The target is an EthD domain-containing protein from leotiomyceta.

Target sequence: MTSTRQPQQLYAITIFGYKKEGMDEKEYHDYVSKSHAGHLKALLAKNHIVSYTMQHNTSQTRALLGQIHPGITAEKEADCDMVVQIVFRDIQDYLRVRQDPHWINVVNPDHVNFADGKRTKFVTGWYEIHVTNGLVVSK

Starting antibody Fv, numbered sequentially along each chain: VH: QVQLVQSGAEVKKPGASVKVSCKAFGYIFTSYFMHWVRQAPGQGLEWVGWIYPQFNITNYAQKFQGRVTMTRDTSISTAYMELSRLRSDDTAVYYCARVEWLEMAMDIWGQGTMVTVSS VL: DIQMTQSPSSVSASVGDRVTIACRASESIGHALNWYQQRPGKAPQLLIYAADELESGVPSRFSGSGSGTDFTLTINSLQPEDFATYYCQQSKKTPWTFGGGTKLEIK

All structures and binding effects described here come from calculation rather than experiment.

The first design carries H:M104L in CDR-H3, and its predicted binding is greatly reduced (H: and L: mark the antibody's heavy and light chains, and target residues have no prefix). In the starting design, H:Met104 rests against Pro109 and Val112 in a helical part of the target. Leucine is also hydrophobic, but the variant cannot be placed reliably on the target, which suggests that this patch needs the reach and flexibility of an unbranched side chain. The starting design remains the current lead.

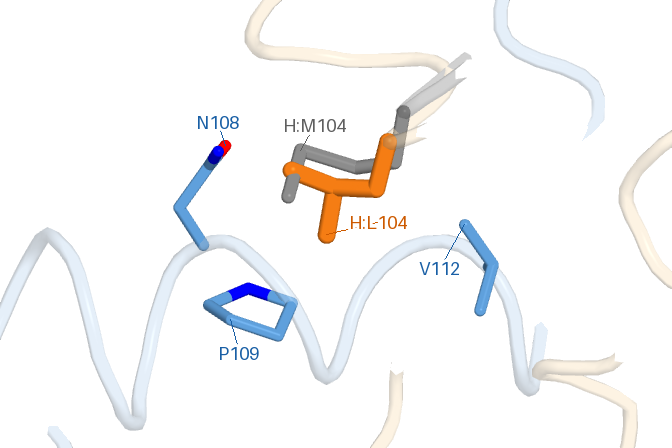
H:M104L is shown with the old side chain in gray, the new one in orange, and target residues Asn108, Pro109 and Val112 in blue. In every panel, a dashed line is a polar contact in that particular model; a bond that most other predictions lack is treated as absent in the text.

The replacement H:F55I, in CDR-H2, is strongly disfavored by the calculation. The ring of H:Phe55 lies against Leu95, Arg98 and Gln99 on a target helix. A shorter, β-branched isoleucine probably cannot cover the same surface, although its own contacts are uncertain.

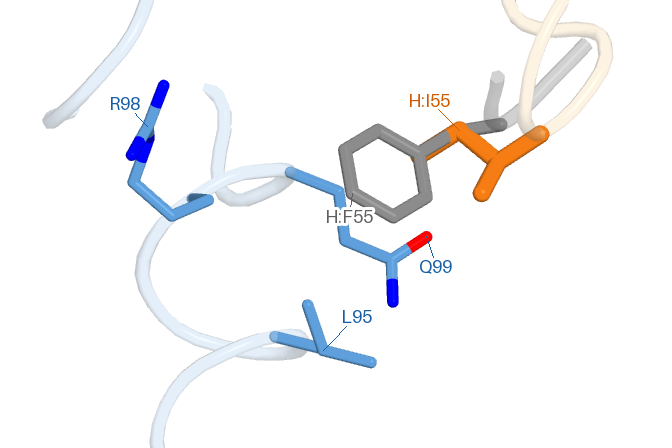
H:F55I is overlaid on the earlier design's pose, beside target Leu95, Arg98 and Gln99.

With H:L102Y in CDR-H3, predicted binding is reduced. H:Leu102 sits among His111, Gly117, Thr120 and Phe122, where helix, loop and strand residues of the target meet. No dependable binding mode emerges for the tyrosine variant, whose rigid, hydroxyl-tipped ring may be too large for this space.

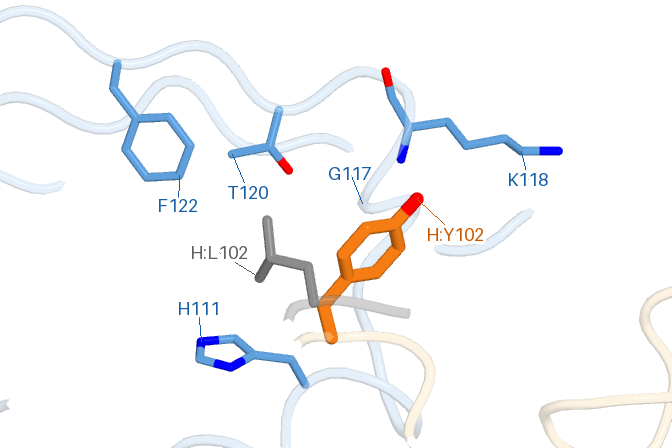
H:L102Y appears among target His111, Gly117, Lys118, Thr120 and Phe122.

A smaller residue at the same position, H:L102T, reduces predicted binding sharply. The modelled complex is again uncertain, but threonine is shorter and more polar than leucine and would likely give up some of the packing against His111 and Phe122. Together with tyrosine, it points to a site that selects for both size and hydrophobic character.

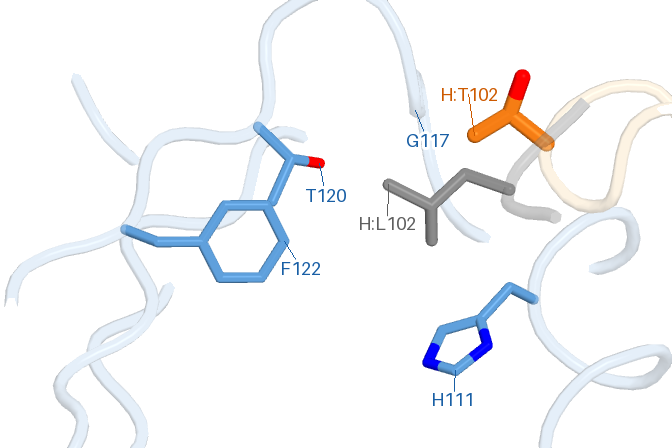
Target His111, Gly117, Thr120 and Phe122 surround H:L102T.

The calculation strongly disfavors L:Y49Q, a replacement in the light-chain framework. Although outside the CDRs, L:Tyr49 lies against the target's Lys118. An aromatic ring offers a broad face to the methylene groups of a lysine, and glutamine plausibly fails to supply that support, though the variant yields no trustworthy arrangement to inspect.

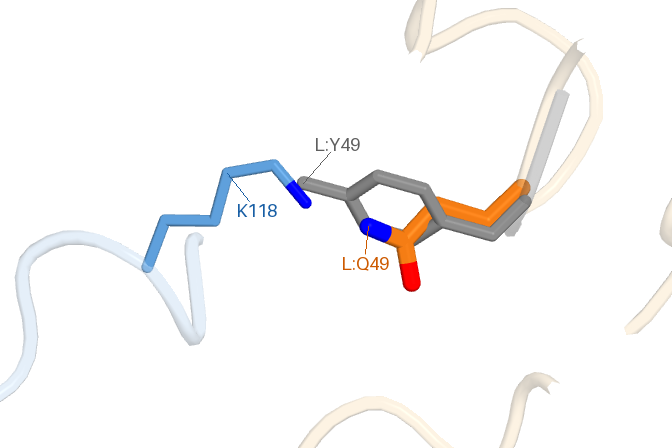
L:Y49Q is drawn next to target Lys118.

In CDR-L3, L:T94R causes a large reduction in predicted binding. L:Thr94 only grazes Asn105, and the arginine variant has no well-defined position on the target, so the contacts do not explain the loss. The added bulk or charge may be hard to accommodate.

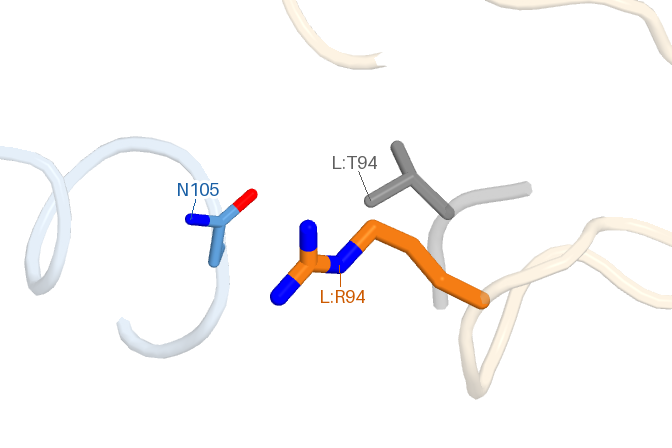
L:T94R is shown with target Asn105.

The design bearing H:Y52R in CDR-H2 is also heavily disfavored by the calculation. H:Tyr52 makes only marginal contact with the target's Arg98. An arginine here could bring like charges together or remove a ring that supports the loop, but the complex is too uncertain to distinguish these possibilities.

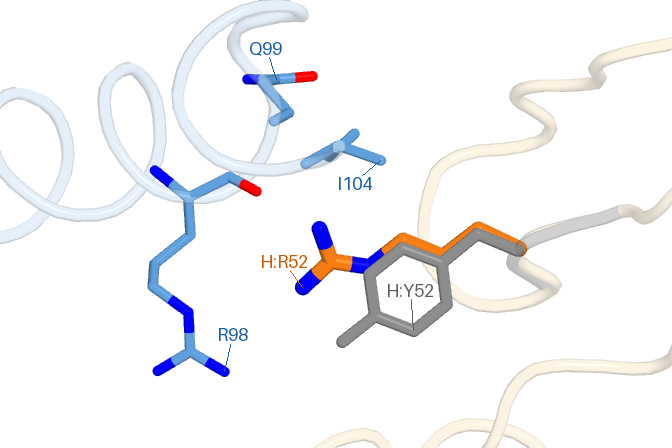
H:Y52R is superimposed on the earlier design's pose, near target Arg98, Gln99 and Ile104.

Introducing L:H31F into CDR-L1 reduces predicted binding. L:His31 packs against Lys20 and Asn113 and forms a backbone hydrogen bond to the latter. The somewhat larger phenyl ring may fit poorly between them, although no reliable placement is available to confirm this. The starting design is still the current lead.

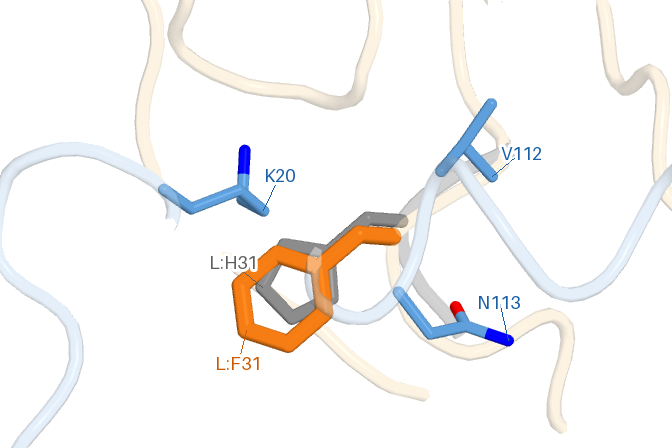
L:H31F lies beside target Lys20, Val112 and Asn113.

At the neighboring CDR-L1 position, L:G30K improves predicted binding. Glycine, lacking a side chain, scarcely reaches Asn113, whereas L:Lys30 packs against it and forms a hydrogen bond to the target's Tyr31. Lysine seems to suit the site by combining a long aliphatic stem with a terminal hydrogen-bond donor. This design becomes the current lead.

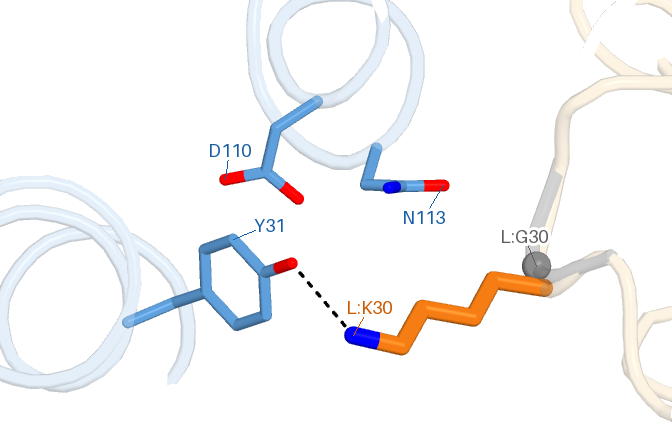
L:G30K is displayed with target Tyr31, Asp110 and Asn113.

Added to that lead, L:D52N in CDR-L2 is favored by the calculation. The salt bridge from L:Asp52 to Lys20, in a target loop, gives way to hydrogen bonds from L:Asn52 to Lys20 and the backbone of Glu21. Elsewhere, H:Trp101 gains contact with His111. A neutral amide can both donate and accept hydrogen bonds, which may serve better than a carboxylate on a loop bearing both charges. The replacement is carried forward.

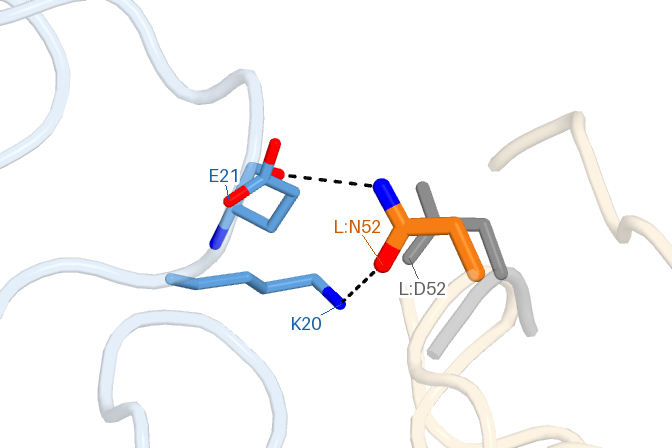
L:D52N faces target Lys20 and Glu21.

The adjacent replacement L:E53S improves predicted binding further. In the current lead, L:Glu53 forms a salt bridge with Lys20 and a hydrogen bond to the Glu21 backbone, but it also lies close to the negatively charged Asp116. Serine keeps only a faint contact with Lys20, so relief of that repulsion appears to outweigh the bonds given up. The current lead now contains L:G30K, L:D52N and L:E53S.

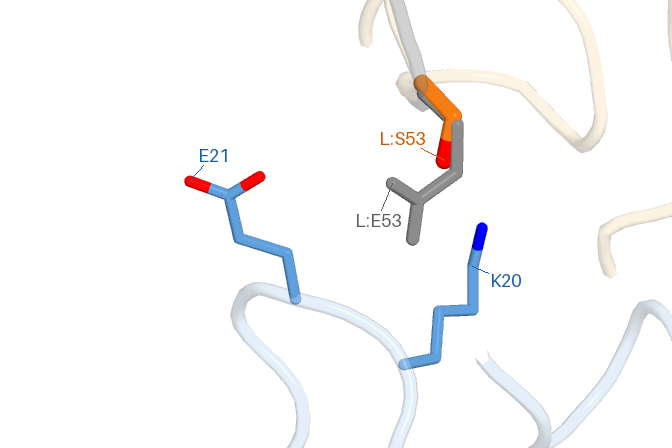
Target Lys20 and Glu21 are drawn alongside L:E53S.

With L:A32G in CDR-L1, predicted binding is essentially unchanged. Alanine and glycine both merely brush Val112 and Asn113, so the methyl group seems to contribute little. The current lead keeps its alanine.

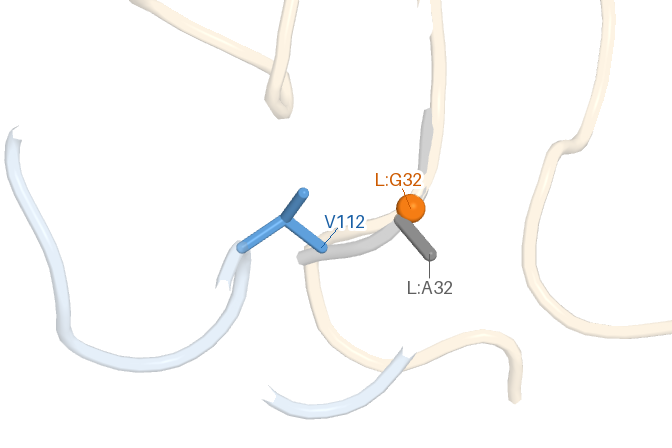
L:A32G is shown near target Val112.

The CDR-H2 replacement H:F55Y is disfavored by the calculation. Whereas phenylalanine covers Leu95, Arg98 and Gln99, tyrosine retains only Gln99, and H:Phe33 also loses its packing against Ile104. The added hydroxyl may shift the ring away from the nonpolar Leu95. Taken with the isoleucine design, this suggests a preference for a ring with no polar substituent.

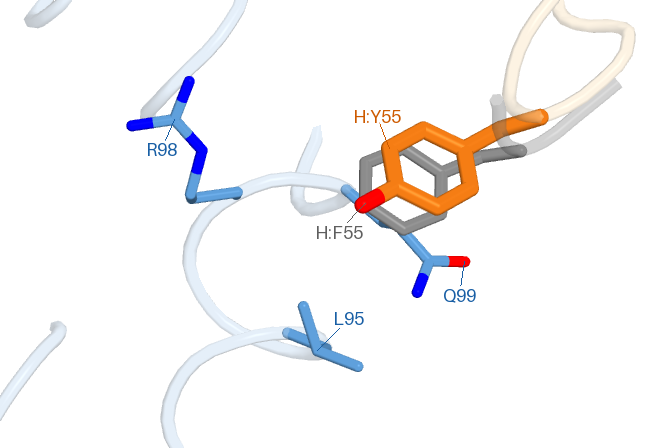
H:F55Y appears with target Leu95, Arg98 and Gln99.

Combining H:I57V in CDR-H2, H:L102Q in CDR-H3 and the framework replacement L:Y49W reduces predicted binding. H:Val57 loses the packing that isoleucine makes against Gln99 and only skims Ile104. H:Gln102 stays against Gly117, Thr120 and Phe122 and adds a hydrogen bond to Thr120, but loses His111. L:Trp49 keeps the contact with Lys118 and extends to Asp116. The lost heavy-chain packing is a plausible cause, but no single replacement can be held responsible, and the combination is set aside.

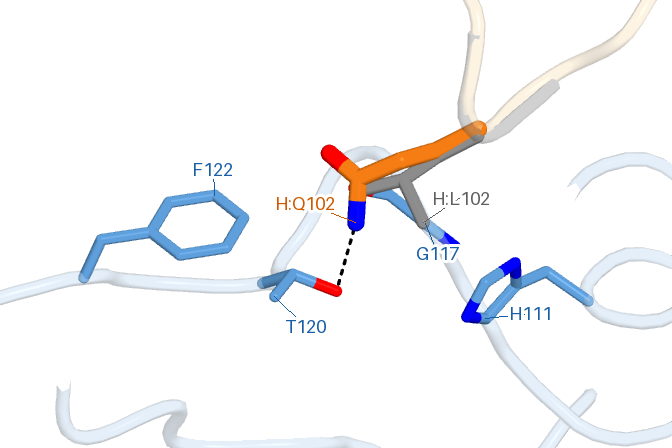
H:L102Q is pictured among target His111, Gly117, Thr120 and Phe122.

Placing a large ring in CDR-L1 through L:A32Y greatly reduces predicted binding. Unlike the barely engaged alanine, tyrosine packs against Pro109, Val112 and Asn113, and forms hydrogen bonds to Asn113 and the backbones of Pro109 and Asp110. However, L:Lys30 loses both its bond to Tyr31 and its packing against Asn113, while H:Trp101 parts from His111. The ring apparently gains its contacts by displacing more valuable ones, and the current lead stands.

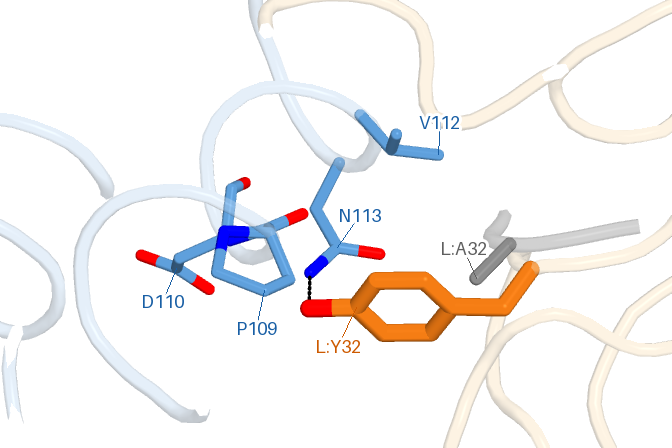
L:A32Y is shown against target Pro109, Asp110, Val112 and Asn113.

A design joining L:H31L and L:A32G in CDR-L1 with L:Y49W in the framework is favored by the calculation and becomes the current lead. L:Leu31 preserves histidine's packing against Lys20 and Asn113, along with the backbone hydrogen bond to Asn113. L:Gly32 remains at the margin of Val112 and Asn113, and L:Trp49 lies against Lys118 as tyrosine does. The new contact arises elsewhere, in a hydrogen bond from L:Ser53 to Lys20. Leucine may fit more readily than a ring, and tryptophan may cover the lysine more fully, but their contributions cannot be separated. L:A32G alone makes no clear difference, and L:Y49W also occurs in a disfavored combination.

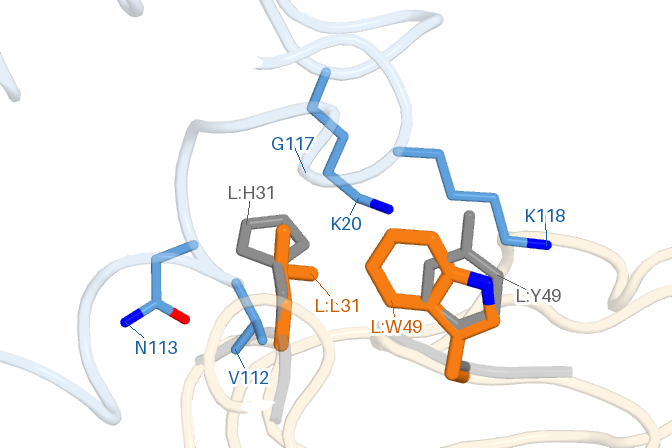
L:H31L and L:Y49W are drawn with target Lys20, Val112, Asn113, Gly117 and Lys118.

This last design is the best of the series, with predicted binding greatly improved over the start. It carries L:G30K, L:H31L, L:A32G, L:Y49W, L:D52N and L:E53S, and its heavy chain is unaltered.

Final sequences: VH: QVQLVQSGAEVKKPGASVKVSCKAFGYIFTSYFMHWVRQAPGQGLEWVGWIYPQFNITNYAQKFQGRVTMTRDTSISTAYMELSRLRSDDTAVYYCARVEWLEMAMDIWGQGTMVTVSS VL: DIQMTQSPSSVSASVGDRVTIACRASESIKLGLNWYQQRPGKAPQLLIWAANSLESGVPSRFSGSGSGTDFTLTINSLQPEDFATYYCQQSKKTPWTFGGGTKLEIK

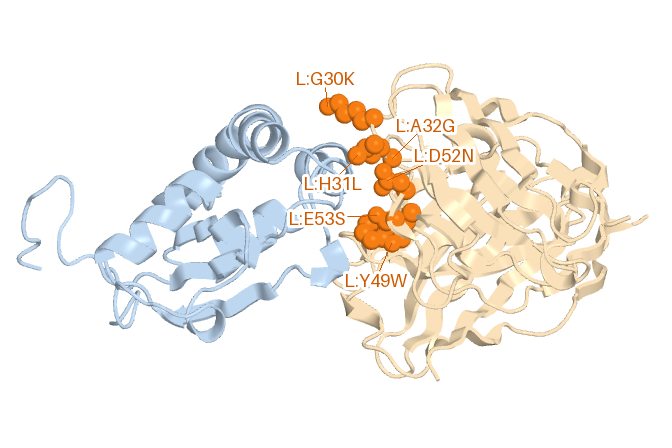
The whole final complex is shown with the target in pale blue, the antibody in pale orange, and the side chains that differ from the start as orange spheres.

Against this target, the predictions favor a hydrophobic heavy-chain surface fitted closely to a largely helical site. They prefer a nonpolar aromatic ring at H:55 against Leu95, Arg98 and Gln99, a medium-sized aliphatic leucine at H:102 between His111 and Phe122, and a flexible methionine at H:104 over Pro109 and Val112. H:Trp101 packs broadly against Arg98, Trp103, Asn108, His111 and Phe122, H:Phe33 and H:Trp50 meet Ile104, and H:Ile57 meets Gln99, although none of these is varied on its own.

On the light chain, the predictions favor a long hydrogen-bond donor at L:30 that reaches Tyr31, and neutral polar residues at L:52 and L:53, even though acids there can pair with Lys20. Leucine serves at L:31 in the best combination, and L:32 is best kept small. Lys118 is met by an aromatic face at L:49, supported by a salt bridge from L:Glu55 and packing from H:Glu103. The calculation disfavors changes in shape or polarity at the tested hydrophobic positions, arginine at H:52 or L:94, phenylalanine at L:31, negative charge at L:53 near Asp116, and bulk that adds local contacts at the expense of its neighbors.